On a β-strand of the target, a bacterial cupin 2 conserved barrel domain-containing protein, one leucine lies beneath a cluster of leucines from the starting design, a three-helix minibinder. The structures and outcomes that follow all come from computer predictions of the interface, not from measurements.

Target: MTTAQIRTDLPLFKAVAGHHQPAPFYLTSDMFGGLPVQLAGGELSDKVGKPVADPHTHPVPEIYLLVSPNPGGARISVLLDGDEHELSSPATLYIPAGAEHRFVTLAAEPGSYCFGVLLGEDA

Starting design: SEEERKENLKKQARAALALIMQIGQAYKNGASDEELMDLIQQLLDVLQNMVKEYGAEDIVRAFQEVLNQ

Structure prediction before any mutation:
Amino acid sequence: MTTAQIRTDLPLFKAVAGHHQPAPFYLTSDMFGGLPVQLAGGELSDKVGKPVADPHTHPVPEIYLLVSPNPGGARISVLLDGDEHELSSPATLYIPAGAEHRFVTLAAEPGSYCFGVLLGEDA
Amino acid sequence: SEEERKENLKKQARAALALIMQIGQAYKNGASDEELMDLIQQLLDVLQNMVKEYGAEDIVRAFQEVLNQ
């Protein structure tokens, strides 16, 4: 008898440096024999004023993608190498490898996300 | 129809995943900032369309279904 392996457990929660809780991932670098990217991100509406991480770095770039059902429905403040950037959905921000970063949700309607695309194998 | 709506969501999820893979590959191949930002903008547009039309639970399920095929 052959037992199939089916993914029914998304998101996968991974411990990530600087994060207060395991972070939700939808793609990890070890899936499918190896991927050049990872995809993470959680819904924001219960996180206003509650950052999910301390300022942190990693050796691969990250792309923030801020989305919400209605334009302007989500706003975040991003610390990036000592500067603060305010983003209003829809928005994207490229975070270079090694740049210190962290975001804080300023406002979020239900169904808002800040997705992070990591360009490499390091979590 | 509800079936058409679910199939359209899966198509968008598949498109988003393909764009994510393209971005990773382009970065690995030394693509310019302009080329990367063009792909990133396309990904943003797909994700924005998905969250505009579909609930979060349906979107996660669509990604899961596409990854399980």

That leucine is target L65. Residues belong to the binder unless labelled as the target's. Each variant is compared with the parent, the best design so far, which stays in place unless a variant is said to replace it.

## Variant 1

Problem. What follows when K52A removes a charge from helix 2?

Solution. Computed binding is essentially unchanged. Lysine and alanine both merely graze target P69, so the long side chain appears to contribute little.

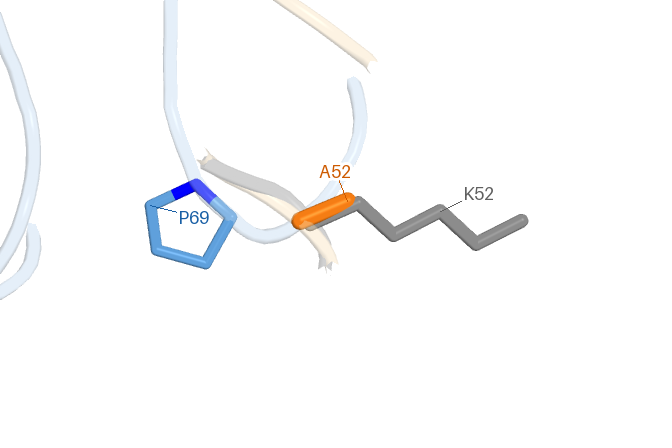
K52A beside target P69, with the old side chain in gray, the new one in orange and target residues in blue. These views use one predicted model apiece and draw its polar contacts as dashes; the text counts only contacts that most of the models share.

## Variant 2

Problem. How do L44V in helix 2 and L67A in helix 3 fare together?

Solution. Computed binding drops sharply. In the parent, L44 rests on target L65, P90 and A91, and L67 on target L27 and F32. The variant cannot be placed reliably, perhaps because two hydrophobic supports shrink at once.

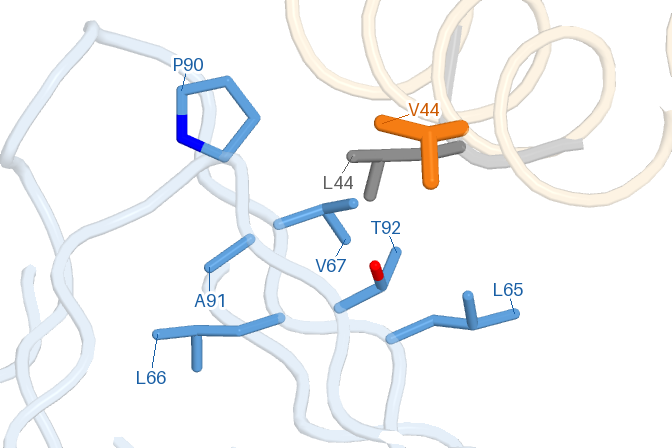
L44V with target L65, V67, P90 and A91.

## Variant 3

Problem. What comes of pairing Y27N in helix 1 with V51S in helix 2?

Solution. The calculation strongly disfavors the pair. N27 keeps the tyrosine's contact with target L119 but loses target P61. S51 stays against target V67 and S68, adding a hydrogen bond to the latter's backbone. That bond probably cannot repay the lost nonpolar surface.

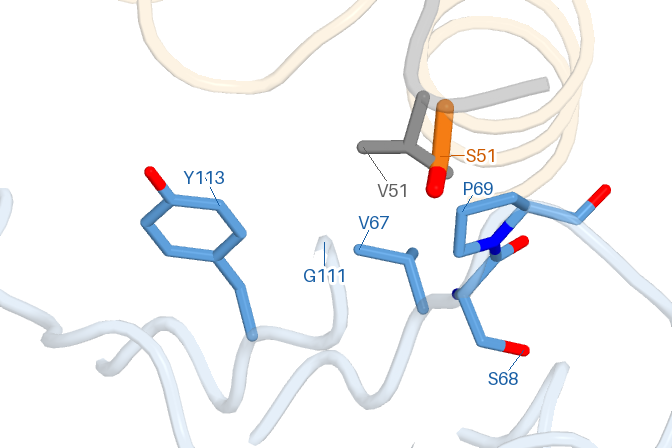
V51S with target V67, S68 and P69.

## Variant 4

Problem. What does Q64S do in helix 3?

Solution. The predicted effect is neutral. Glutamine lies against target R7, T8 and L10, whereas serine only brushes target R7 and L10. The glutamine's packing seems dispensable.

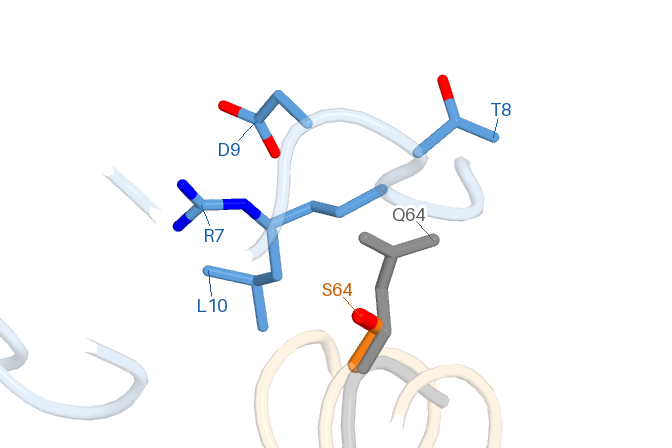
Q64S with target R7, T8 and L10.

## Variant 5

Problem. What happens with Q25F in helix 1 and V60H in helix 3?

Solution. Computed binding goes up, and this variant becomes the parent. Q25 has no lasting partner, but F25 meets target P36, as K28 now does too. Position 60 trades target L10 for target Y26. Rings pack well against proline and tyrosine, so either edit could be responsible.

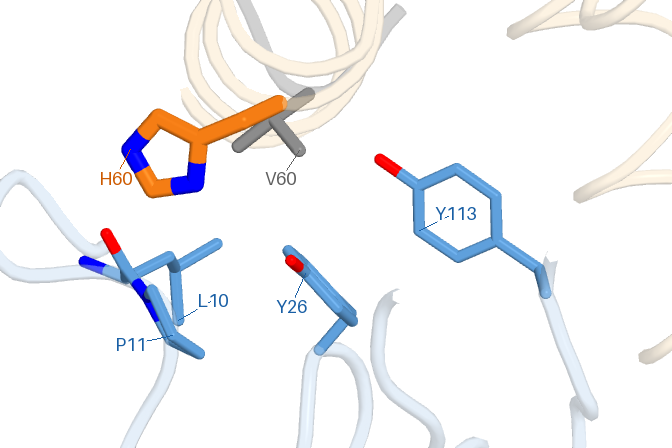
V60H with target L10, P11, Y26 and Y113.

## Variant 6

Problem. How does helix 2 respond to M37K with V51E?

Solution. The predicted effect is strongly negative, and no dependable bound arrangement emerges. M37 hardly reaches target T92, while V51 nestles against target V67, S68 and Y113. Burying a charge at 51 is the likelier problem, though the edits are not separated.

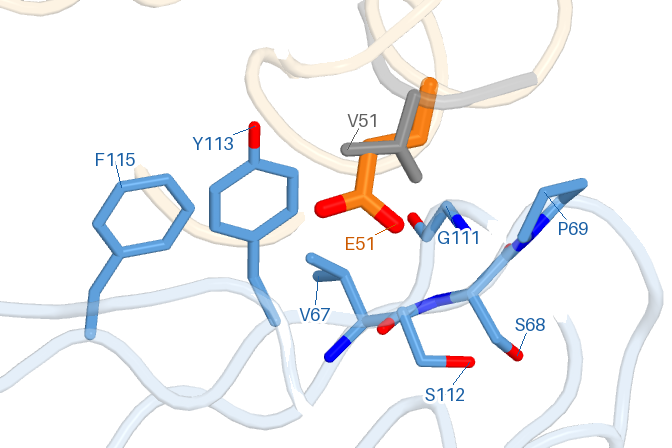
V51E laid onto the parent's pose, with target V67, S68 and Y113.

## Variant 7

Problem. What is the effect of M21Q in helix 1?

Solution. This variant is predicted to bind more weakly. Methionine touches target L27, and glutamine shifts to target L35. The side chains are similar in length, which suggests that a polar amide suits these leucines less well than a greasy thioether.

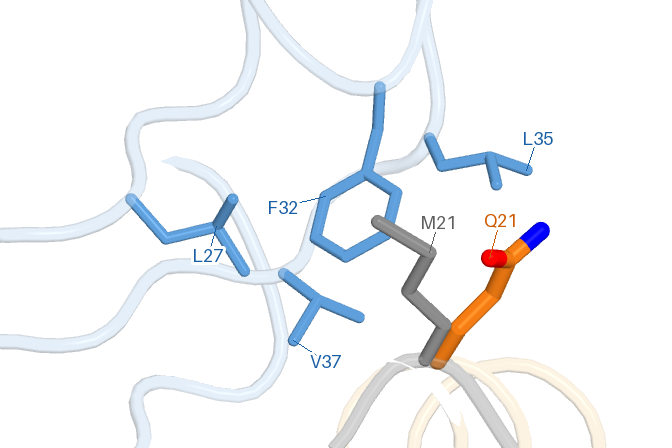
M21Q with target L27, F32 and L35.

## Variant 8

Problem. What results from the neighboring helix 2 edits L47I and Q48V?

Solution. They are expected to hurt considerably. I47 keeps target F115 but exchanges target L65 for target V67. V48 settles on target V67 and P90, which the glutamine only skims. Leaving target L65 may be costly, and adjacent β-branched residues may also strain the helix.

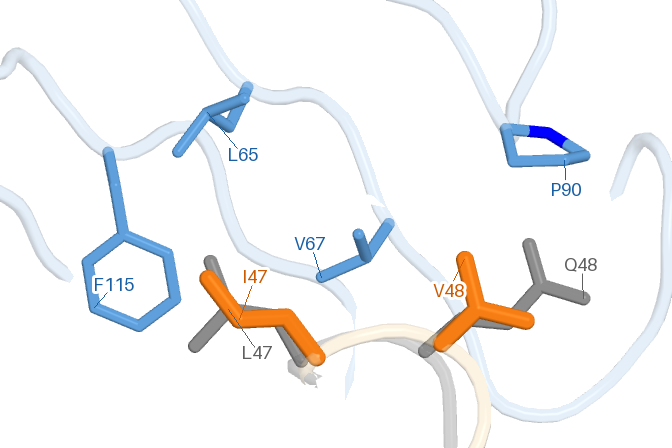
L47I and Q48V with target L65, V67, P90 and F115.

## Variant 9

Problem. Where do F25L in helix 1 and L44P in helix 2 lead?

Solution. Computed binding falls steeply. L25 preserves the contact with target P36, but P44 gives up target L65, P90 and A91 for target T92. Proline within a helix also disrupts backbone hydrogen bonding, making it the stronger suspect.

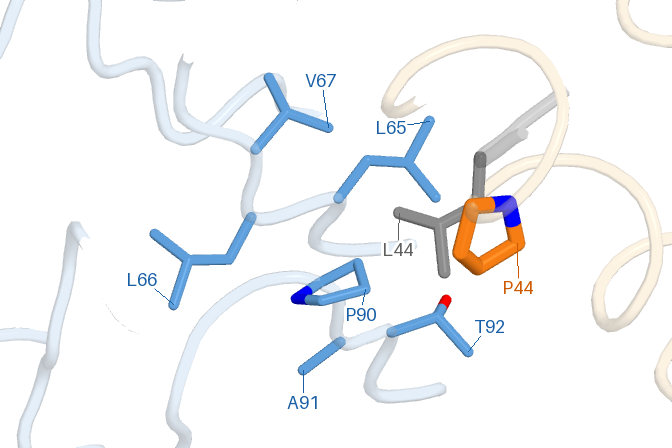
L44P with target L65, P90, A91 and T92.

## Variant 10

Problem. What does Q64S do in a parent that carries F25 and H60?

Solution. It is favored by the calculation and is carried forward. Here glutamine packs against target T8 and L10 and hydrogen-bonds to the backbone of target L10. Serine still touches that leucine but bonds to the backbone of target T8. The same edit is neutral in variant 4, so its value seems to depend on context, possibly on H60 one turn away.

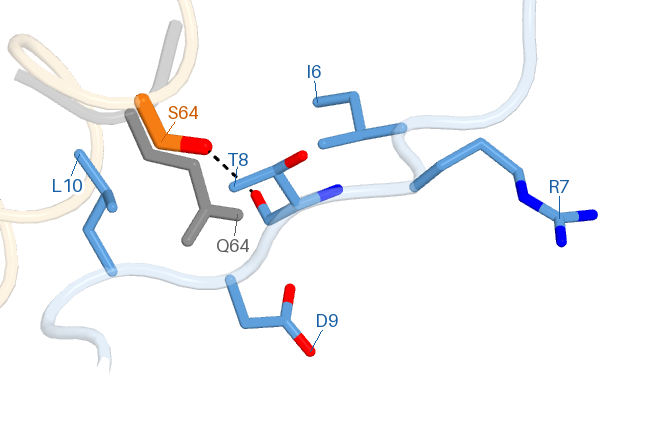
Q64S with target T8, D9 and L10.

## Variant 11

Problem. How do L43Y and Q48N, both in helix 2, affect the design?

Solution. The calculation disfavors them heavily and finds no trustworthy pose. In the parent, L43 sits on target L65, and Q48 hydrogen-bonds to the backbone of target S68. Tyrosine may be too bulky, asparagine too short, or both.

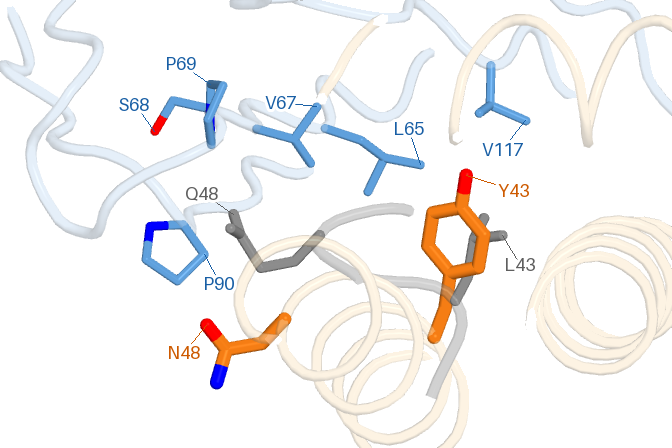
Q48N and L43Y with target L65, V67 and S68.

## Variant 12

Problem. What follows from L44Q in helix 2 with F63N in helix 3?

Solution. Much weaker binding is predicted. Q44 retains target L65 and hydrogen-bonds to the backbone of target L66, but loses target P90 and A91. N63 abandons the phenylalanine's contact with target Y26. As in variant 3, a new hydrogen bond apparently fails to offset lost hydrophobic packing.

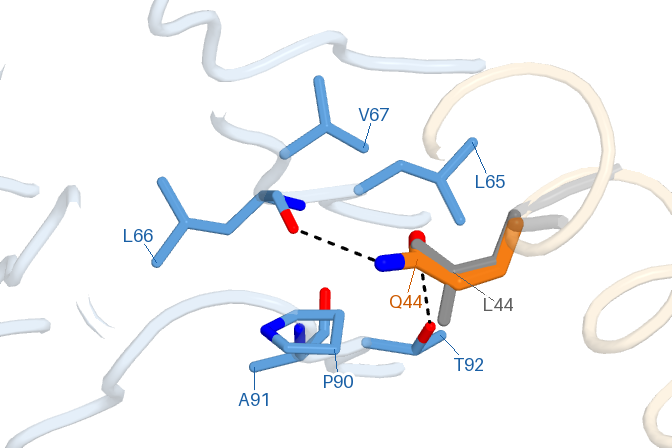
L44Q with target L65, L66, P90 and A91.

## Variant 13

Problem. What happens when G24V in helix 1 accompanies H60L in helix 3?

Solution. Computed binding goes down a long way. L60 still touches target Y26, but loses the histidine's contact with target P11 and its hydrogen bonds to target Y26 and Y113. V24 presses on target P36, V37 and L119, which glycine scarcely reaches, while F25 leaves target P36. Both lost bonds and crowding are plausible causes.

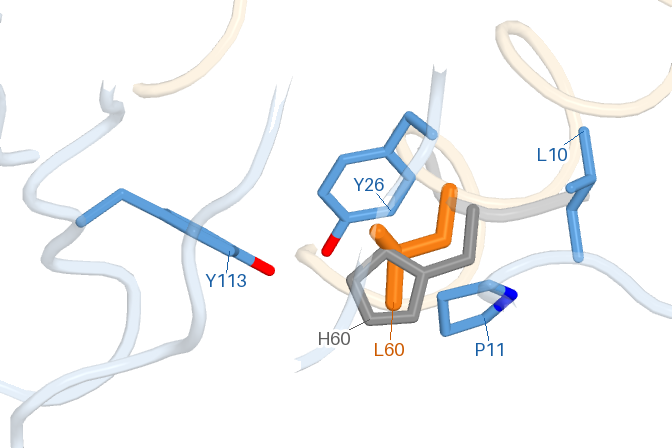
H60L with target P11, Y26 and Y113.

## Variant 14

Problem. How does F25M in helix 1 combine with N68S at the end of helix 3?

Solution. Predicted binding stays about level. M25 lets go of target P36, while S68 moves closer to target I6 than the asparagine and hydrogen-bonds to the backbone of target R7. The effects may cancel, or both may be small.

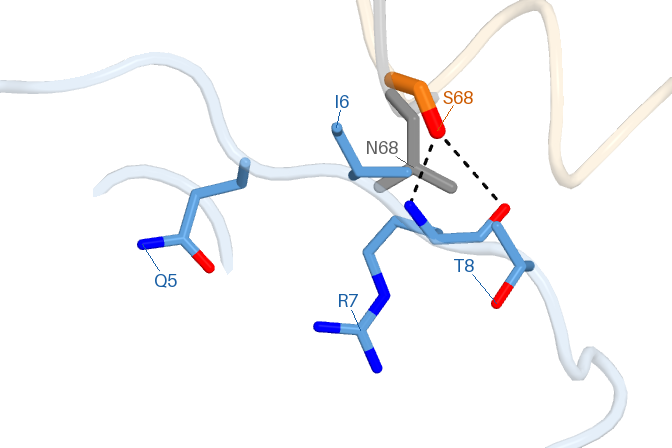
N68S with target I6, R7 and T8.

## Variant 15

Problem. What do H60Q and S64Q do to helix 3?

Solution. The predicted effect is negative. Q60 keeps target P11 and Y26 but lacks the histidine's hydrogen bonds to the target tyrosines. Q64 touches target L10 without serine's bond to the backbone of target T8. Since S64Q undoes the gain of variant 10, the cost of H60Q itself is uncertain.

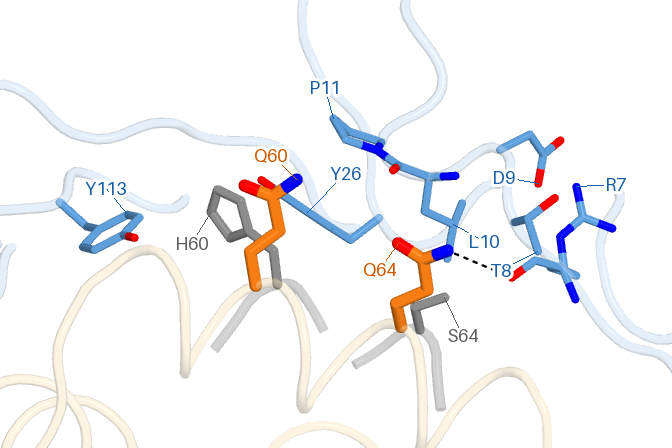
H60Q and S64Q with target T8, L10, P11, Y26 and Y113.

## Variant 16

Problem. What if H60Q is paired with L44I in helix 2?

Solution. Computed binding goes down. I44 keeps the leucine's partners and adds target V67 and T92, while Q60 retains only target Y26, with no hydrogen bond. Lost bonds at 60 would explain both this variant and the previous one, although the isoleucine could contribute.

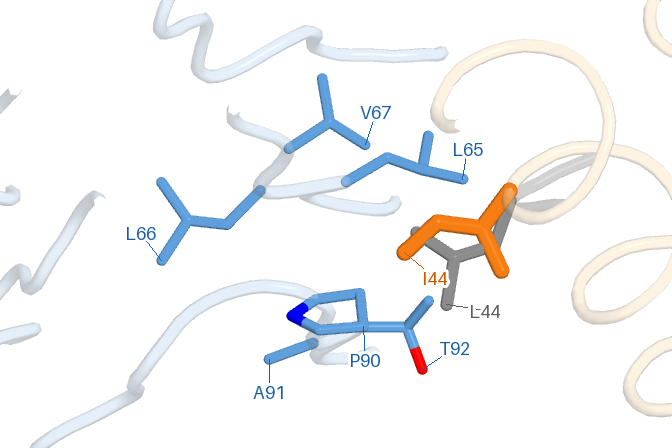
L44I with target L65, V67, P90, A91 and T92.

## Variant 17

Problem. How does the design fare with I20A in helix 1 and A56P in helix 3?

Solution. It is predicted to bind more tightly and becomes the parent. A20 keeps target L39 but gives up target V37 and V117, while M21 and F25 gain target L35. P56 adds target G111 to the alanine's contact with target Y113. A smaller residue may let helix 1 settle differently, and proline often suits the start of a helix, but neither edit is tested alone.

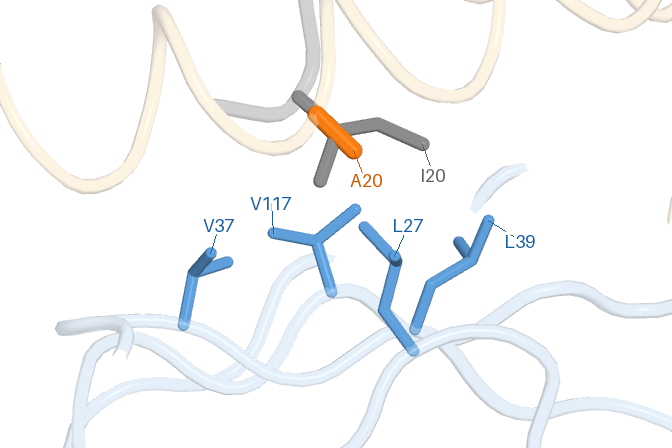
I20A with target V37, L39 and V117.

## Variant 18

Problem. What is the result of I40P in helix 2 with F63H in helix 3?

Solution. These edits are expected to hurt. P40 holds target I63 but loses target T92. H63 only grazes target L10, whereas phenylalanine packs against target L10 and Y26, and the hydrogen bond from H60 to target Y26 disappears. Thinner packing or a proline-distorted helix could account for the decline.

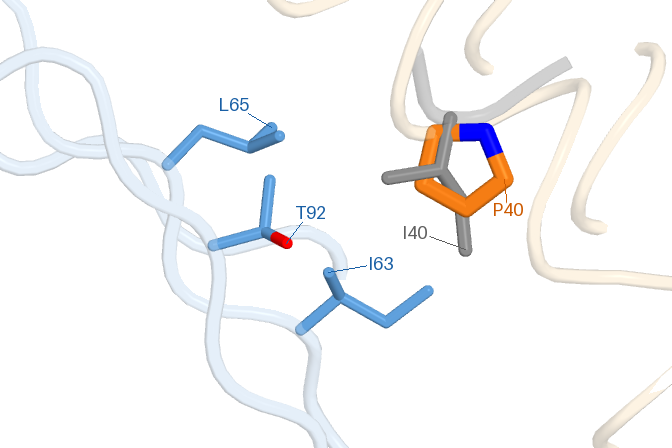
I40P with target I63, L65 and T92.

## Variant 19

Problem. What comes of A20M in helix 1 with K52N in helix 2?

Solution. The calculation disfavors this variant. M20 reaches beyond target L39 to target L27, V37, Q38 and V117, and N52 gains a hydrogen bond to the backbone of target P69. Yet M21 and F25 lose target L35, and L44 loses target P90. The methionine may prop the binder away from these partners, though K52N could share the blame.

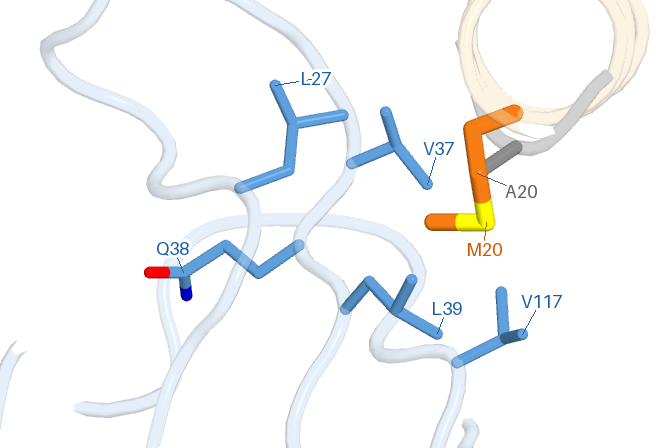
A20M with target L27, V37, Q38, L39 and V117.

## What the target wants

The best design is variant 17, which carries I20A, Q25F, A56P, V60H and Q64S and is predicted to bind far more tightly than the start.

Final design: SEEERKENLKKQARAALALAMQIGFAYKNGASDEELMDLIQQLLDVLQNMVKEYGPEDIHRAFSEVLNQ

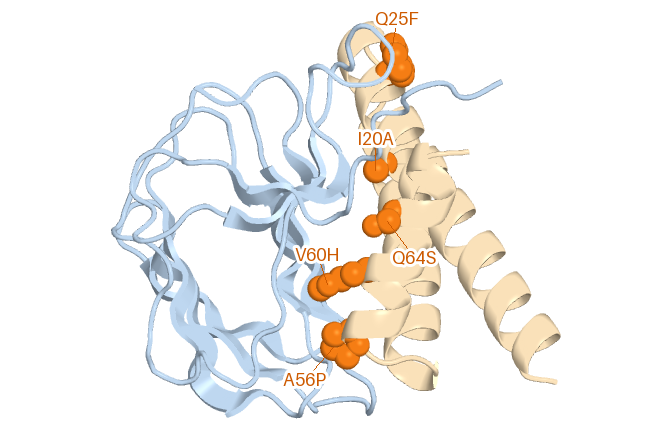
The final complex, with the target in pale blue, the binder in pale orange and side chains that differ from the start as orange spheres.

The predictions favor a hydrophobic face on helix 2: L43, L44 and L47 around target L65, flanked by I40 on target I63 and V51 on target V67. Q48 adds a hydrogen bond to the backbone of target S68. Position 52 tolerates alanine.

On helix 1, they favor nonpolar M21 near target F32 and L35, with F25 against target P36 and Y27 against target P61 and L119. Small residues appear to suit positions 20 and 24.

On helix 3, they favor a histidine at 60 that hydrogen-bonds to target Y26 and Y113, and a serine at 64 that bonds to the backbone of the target's N-terminal loop. P56 meets target Y113, while hydrophobic F63 and L67 cover target L10, Y26 and F32 between them.

The calculations argue against polar or charged replacements at the hydrophobic positions, prolines within helix 2, and bulk added simply to touch more of the target. Most of this advice rests on paired edits, and only the preferences for methionine over glutamine at 21 and, in context, serine over glutamine at 64 come from single ones.